# Tuning a minibinder against a Bacillus DNA-binding protein

The target was a DNA-binding protein from Bacillus: MMKVLLREDIANRWAVSVERIQELVARDPIFPKPYMILLSEENLYLETDIIAYEMLHVELTRVYIRGRNLRSFL

The starting design was a 74-residue minibinder: SYDEIFAIIAQVATFFMGNDPALKAALASLKKKYPNDLKNVGKDLKAFMRKKMGDDSDAFSEIIDKLLKRYGIS

Modelled complex:
């Protein structure tokens, strides 16, 4: 089954604010493209794309495991 | 609002099926049948997509469930 993530799901996953996710999306040209952009301005992301992004950014993997610590990257 | 959320649901269904006349008719029929009940719109639209796409509709169902929960409907 395909799993999708909203920006707030990613924020919770990485223990950062939604605002930090919005900044990252704007700043990082390799941040995953949305699978779908809704009329409400909500971006839907594939979980598999987020996992691939995490593999490129070891710092996020450790934050995910710890659950709440912010990294300077974010 | 009902109209805004219905439009988003229609957008998602159209993403999977394109400009399919049967989908457009189903959406119009569901809006008429349930003018204030997005929960039943979602339920019946998932069933419609299942009949049209079989197991490929699992992705649609996941997205609809997530959105309705996000908007406080389910």
């Amino acid at each position: 089954m395909m799993k999708v993530l909203l920006r707030e799901d990613i924020a919770n996953r990485w223990a950062v604010s939604v605002e930090r996710i919005q900044e990252l999306v704007a700043r990082d040209p390799i941040f995953p493209k949305p699978y779908m952009i809704l009329l409400s301005e909500e971006n839907l992301y594939l979980e598999t794309d987020i996992i691939a992004y995490e593999m490129l950014h070891v710092e996020l993997t450790r934050v995910y495991i710890r659950g709440r610590n912010l990294r300077s990257f974010l | 609002s009902y109209d805004e959320i219905f439009a988003i649901i229609a957008q998602v269904a159209t993403f999977f099926m394109g400009n399919d006349p049967a989908l457009k008719a189903a959406l119009a029929s569901l809006k008429k049948k349930y003018p204030n009940d997005l929960k039943n719109v979602g339920k019946d639209l998932k069933a419609f997509m299942r009949k049209k796409m079989g197991d490929d509709s699992d992705a649609f169902s996941e997205i609809i469930d997530k959105l309705l929960k996000r908007y406080g409907i389910s």

All structures and binding outcomes described here were computed, and none was measured.

## Along the binder's first and fourth helices

The mutation p.Phe15Tyr was predicted to leave binding essentially unchanged. It added a hydroxyl group to an aromatic ring in the binder's first helix. Neither the starting design nor this mutant could be placed reliably on the target, so there were no contacts to compare, and Phe15 stayed.

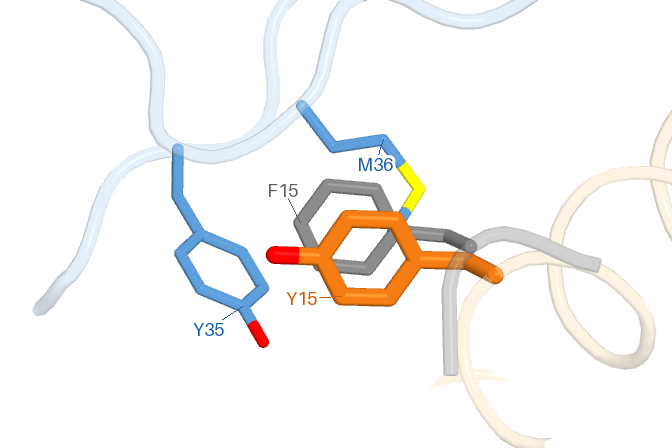
The p.Phe15Tyr site beside target Tyr35 and Met36, with the old side chain in gray, the new one in orange and target residues in blue. The close-ups each come from a single predicted structure, whose polar contacts are dashed; a bond that most other predictions lack is treated as absent in the text.

The double mutant p.Ala7Met + p.Leu67His was predicted to bind more weakly than the start. It lengthened a side chain in the first helix and made a hydrophobic position in the fourth more polar. Its placement was also uncertain, and neither mutation could be blamed alone. Both were dropped.

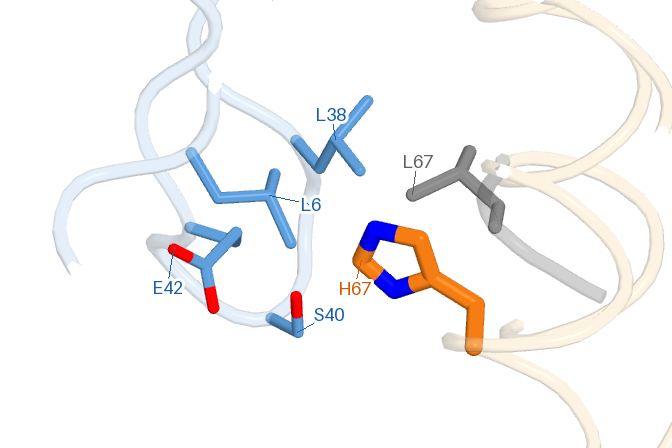
The p.Leu67His site with target Leu6, Leu38, Ser40 and Glu42.

In the fourth helix, p.Ala59Phe was predicted to boost binding. The binder now took up a well-defined position, with the new ring against target Met2, Val4, Tyr35 and Leu46. Phenylalanine probably filled a hydrophobic patch that alanine's methyl group was too small to cover. This mutant became the best design so far.

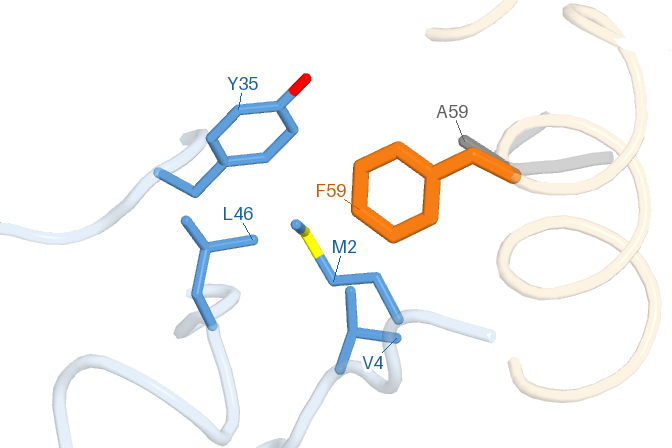
The p.Ala59Phe site among target Met2, Val4, Tyr35 and Leu46.

## The target's strand and loop from Tyr35 to Ser40

Added to that design, p.Phe15His was predicted to boost binding greatly. Binder Phe15 had rested against target Tyr35 and Met36; histidine kept those contacts and added a hydrogen bond to Tyr35. A compact, polar ring seemed to suit this strand. Elsewhere, binder Gln11 gained contact with target Met36, while binder Leu67 eased away from target Leu38. The best design so far now carried His15 and Phe59.

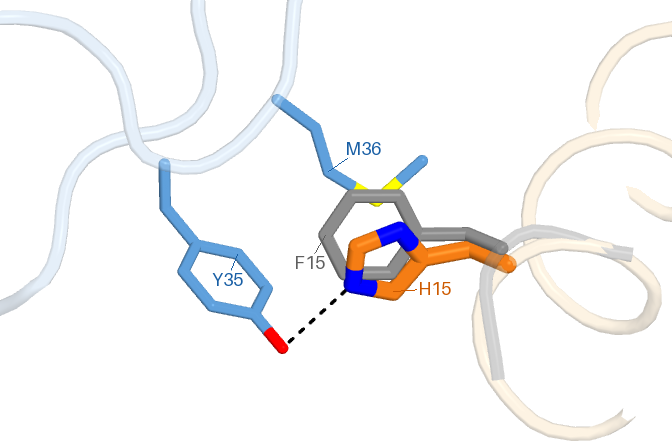
The p.Phe15His site with target Tyr35 and Met36.

The p.Ile8Thr mutant was predicted to bind more weakly and was set aside. In the binder's first helix, Ile8 had leaned on target Leu38 and Ser40. Threonine still met Leu38 but traded the packing on Ser40 for a hydrogen bond to its backbone. Binder Glu62 and Leu67 gained contacts, while binder Tyr71 lost its hydrogen bond to target Glu42. The gains apparently did not repay that loss and the smaller hydrophobic surface.

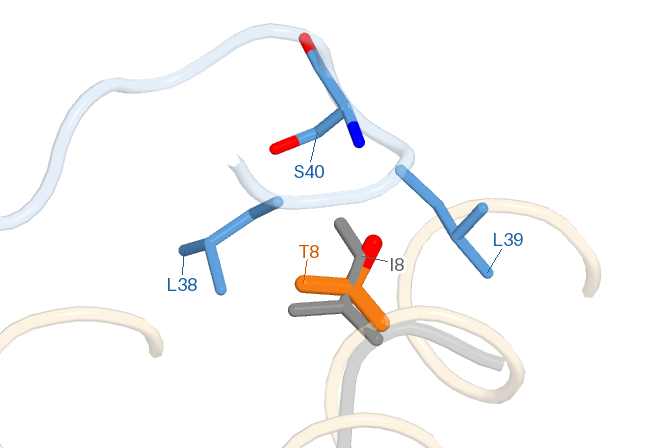
The p.Ile8Thr site with target Leu38, Leu39 and Ser40.

## The target's acidic and hydrophobic surfaces

The mutation p.Arg70Leu was predicted to diminish binding sharply. From the binder's fourth helix, Arg70 had lain against target Leu6 and Glu8 and formed salt bridges with Glu8 and Glu42. Leucine kept only the Leu6 contact, and binder Tyr71 again lost its bond to target Glu42. Removing a positive charge from this acidic spot was the likely cost.

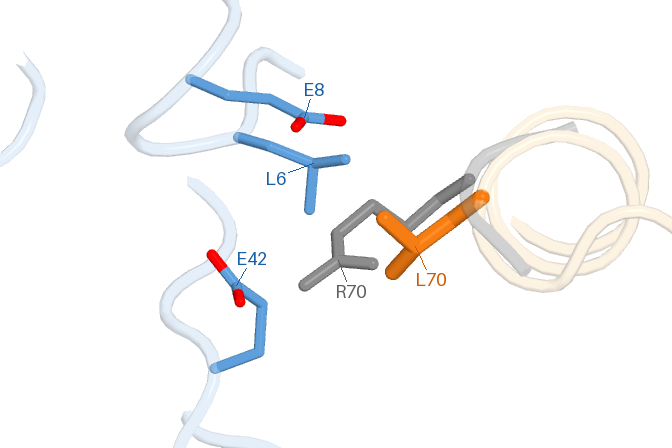
The p.Arg70Leu site with target Leu6, Glu8 and Glu42.

With p.Phe59Tyr, the design was predicted to bind far more weakly. Binder Phe59 had nestled among target Met2, Val4, Tyr35 and Leu46, whereas the mutant had no dependable position on the target. The added hydroxyl may have been too polar, or too much extra bulk, for that patch.

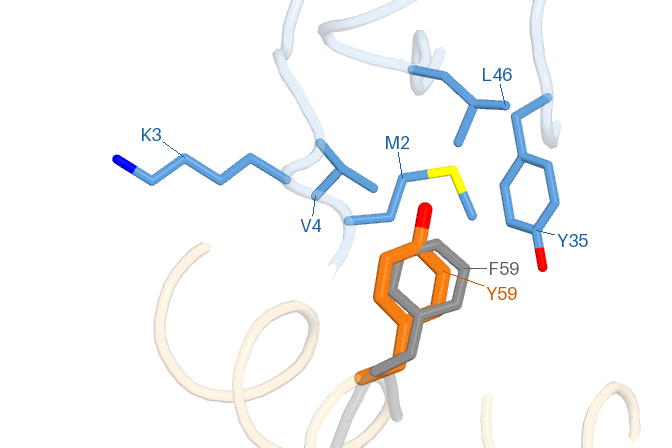
The p.Phe59Tyr site with target Met2, Lys3, Val4, Tyr35 and Leu46.

Back in the first helix, p.His15Ile was predicted to diminish binding greatly. Isoleucine still touched target Met36 but lost histidine's packing and hydrogen bond with target Tyr35. Binder Gln11 also stopped packing on target Met36, and binder Tyr71 lost its bond to target Glu42. Hydrophobic bulk seemed a poor substitute for the polar ring.

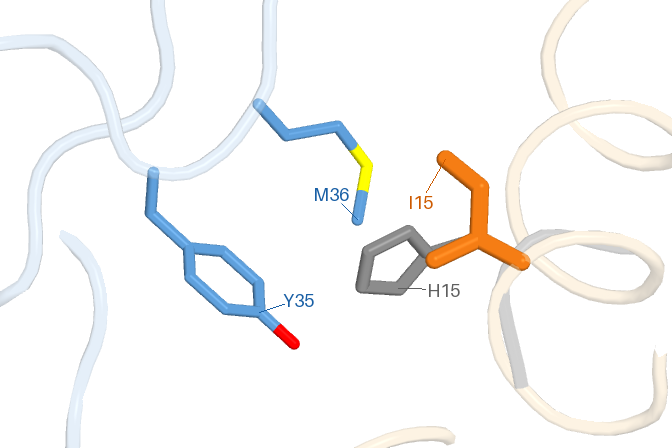
The p.His15Ile site with target Tyr35 and Met36.

The p.Leu67Pro mutant was predicted to bind much more weakly. Binder Leu67 had only grazed target Leu38, yet the mutant could not be docked with confidence. Proline lacks the backbone hydrogen that helps hold a helix together, so it may have distorted the fourth helix.

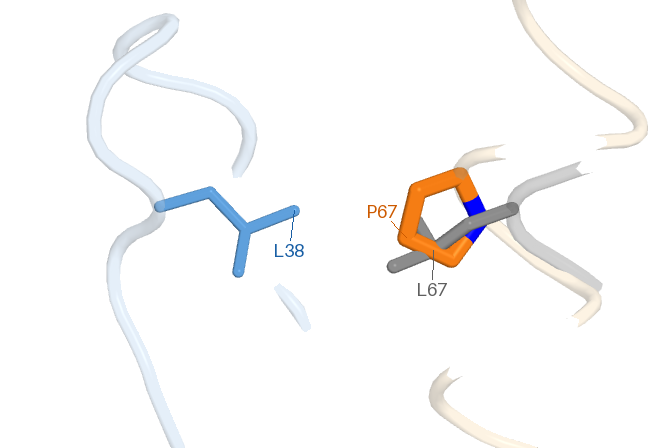
The p.Leu67Pro site with target Leu38.

One helical turn earlier, p.Ile63Arg was predicted to diminish binding severely. Binder Ile63 had sat against target Val4 and Leu44, and with arginine no reliable complex emerged. A long, charged side chain was probably hard to accommodate against those nonpolar residues.

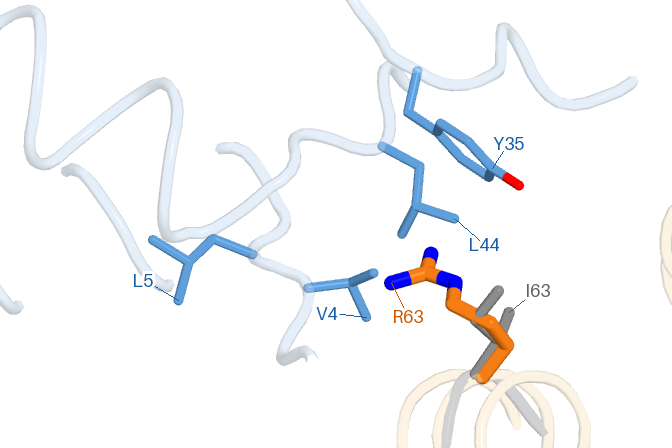
The p.Ile63Arg mutant laid onto the earlier design's pose, with target Val4, Leu5, Tyr35 and Leu44.

The mutation p.Arg70Tyr was predicted to diminish binding. Tyrosine kept contact with target Leu6 and hydrogen-bonded to target Glu42, but arginine's salt bridges were gone, as was the bond from binder Tyr71 to Glu42. Retaining a polar link may explain why tyrosine cost less than leucine had. The binder kept Arg70.

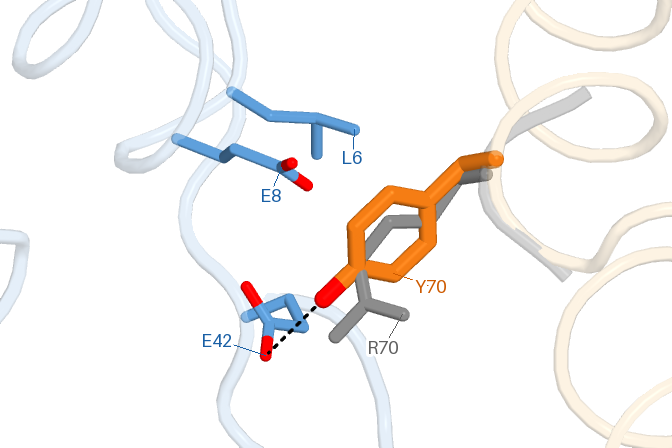
The p.Arg70Tyr site with target Leu6, Glu8 and Glu42.

Together, p.Ile8Trp + p.Lys66Met were predicted to diminish binding greatly. In the fourth helix, binder Lys66 had touched target Val4, Leu6 and Asp9, with a hydrogen bond to the Val4 backbone and a salt bridge to Asp9. Methionine could supply neither polar link, and tryptophan may have crowded target Leu38 and Ser40, where isoleucine had fitted. The mutant's placement was unresolved, and the two effects could not be separated.

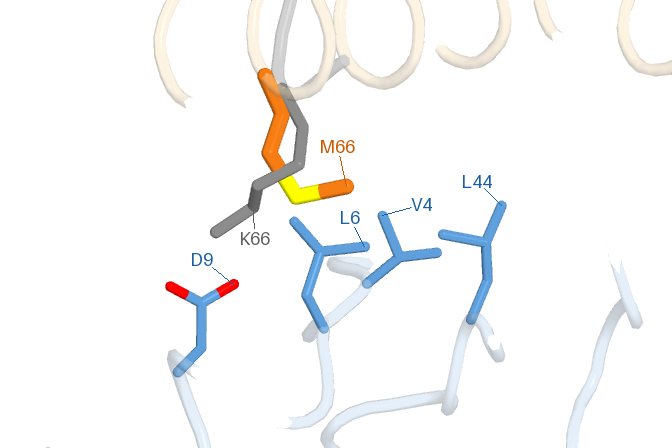
The p.Lys66Met site with target Val4, Leu6, Asp9 and Leu44.

## Around target Met36, Leu38 and Leu39

The p.Ala7Pro mutant was predicted to bind about as tightly as the best design so far. Alanine and proline alike only brushed target Leu39, and binder Leu67 gained packing on target Leu38. Proline often disrupts helices, and the contacts did not explain why the first helix tolerated it here. It was not carried forward.

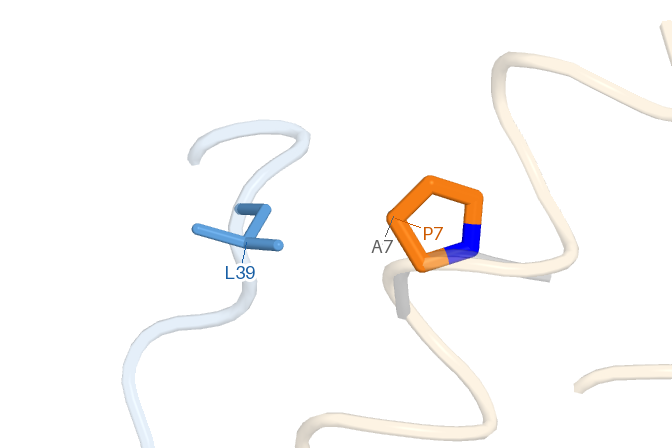
The p.Ala7Pro site with target Leu39.

A turn further along, p.Gln11Ser was predicted to diminish binding. Binder Gln11 had stretched across target Met36, Leu38 and Leu39 and hydrogen-bonded to the backbone of target Ile37 and Leu39. Serine kept only the packing on Leu39. Although polar, it was presumably too short to reach those backbone groups.

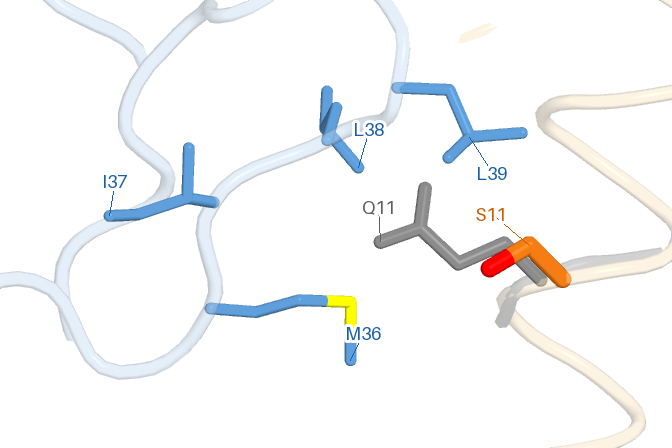
The p.Gln11Ser site with target Met36, Ile37, Leu38 and Leu39.

With p.Leu67Lys, the design was predicted to bind far more weakly. It no longer settled convincingly on the target, which leucine's faint contact with target Leu38 could hardly explain. Since lysine generally suits helices, this result and the proline mutant suggested that binder Leu67 helped support the binder's own hydrophobic core.

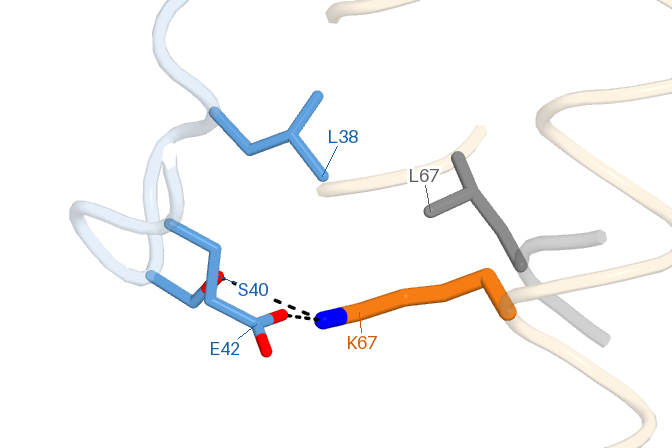
The p.Leu67Lys site with target Leu38, Ser40 and Glu42.

The mutation p.His15Leu was predicted to diminish binding steeply. Histidine had engaged target Tyr35 and Met36, but leucine left the binding mode uncertain. Like phenylalanine and isoleucine, it had no side-chain group able to hydrogen-bond to Tyr35, a plausible reason why all three ranked well below histidine.

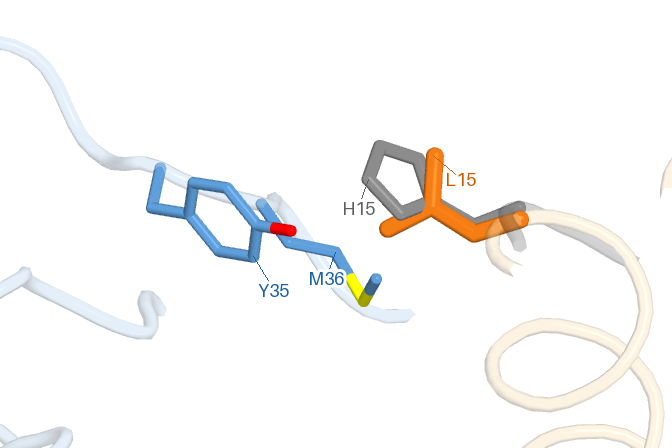
The p.His15Leu site with target Tyr35 and Met36.

## The target's N-terminal segment

The double mutant p.Gly42Ala + p.Glu62His was predicted to bind more tightly and became the best design so far. In the fourth helix, binder Glu62 had touched only target Lys3. Histidine kept that contact, reached target Met1 and hydrogen-bonded to the backbone of target Val4, while binder Phe59 gained contact with Lys3. Binder position 42, in the third helix, made no lasting target contact before or after, though alanine may have steadied that helix. Neither mutation was tried alone, so the credit could not be assigned.

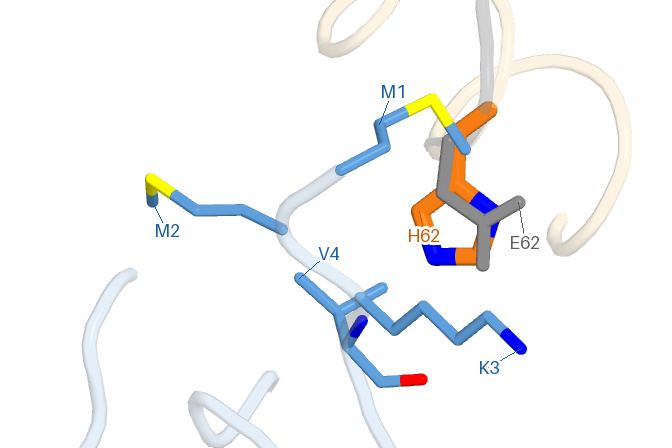
The p.Glu62His site with target Met1, Met2, Lys3 and Val4.

## The interface as a whole

The top-ranked design carried p.Phe15His + p.Gly42Ala + p.Ala59Phe + p.Glu62His. It was predicted to bind far more tightly than the start, through a confidently modelled interface.

Its sequence was: SYDEIFAIIAQVATHFMGNDPALKAALASLKKKYPNDLKNVAKDLKAFMRKKMGDDSDFFSHIIDKLLKRYGIS

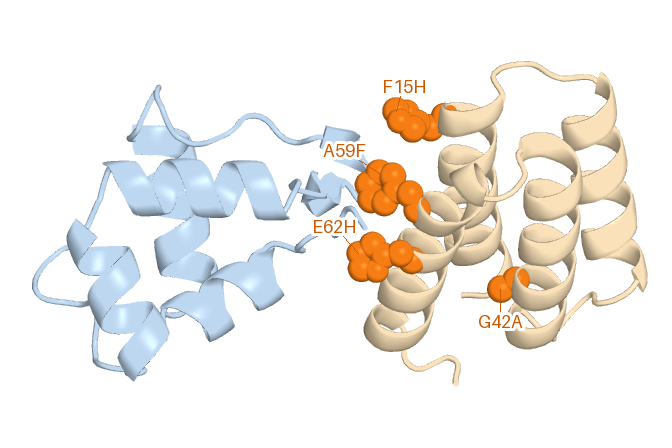
The whole complex, with the target in pale blue, the binder in pale orange and side chains that differ from the start as orange spheres.

In the binder's first helix, the predictions favored side chains that combined packing with hydrogen bonding along the target's strand and loop. These were a medium-sized hydrophobic Ile8 against target Leu38, a Gln11 long enough to reach the target backbone, and a polar His15 ring beside target Tyr35. Binder Val12, never varied, rested on target Met36. Tyrosine at binder position 15 was tried only before Phe59 was present, so its value in this interface remained open.

In the fourth helix, they favored nonpolar Phe59 and Ile63 on the hydrophobic patch around target Val4, with positively charged Lys66 facing target Asp9 and Arg70 facing target Glu8 and Glu42. Binder His62 met the target's N-terminus, and binder Tyr71 hydrogen-bonded to target Ser40 and Glu42. The evidence was less direct for binder His62 and Lys66, changed only in double mutants, and for Tyr71, which was never changed.

On the binder, the predictions argued against shrinking position 8 or 11 to a small polar residue, making position 15 purely hydrophobic, adding a hydroxyl at 59 or a positive charge at 63, and removing the charge at 70. They also favored keeping leucine over proline or lysine at 67, however little it touched the target.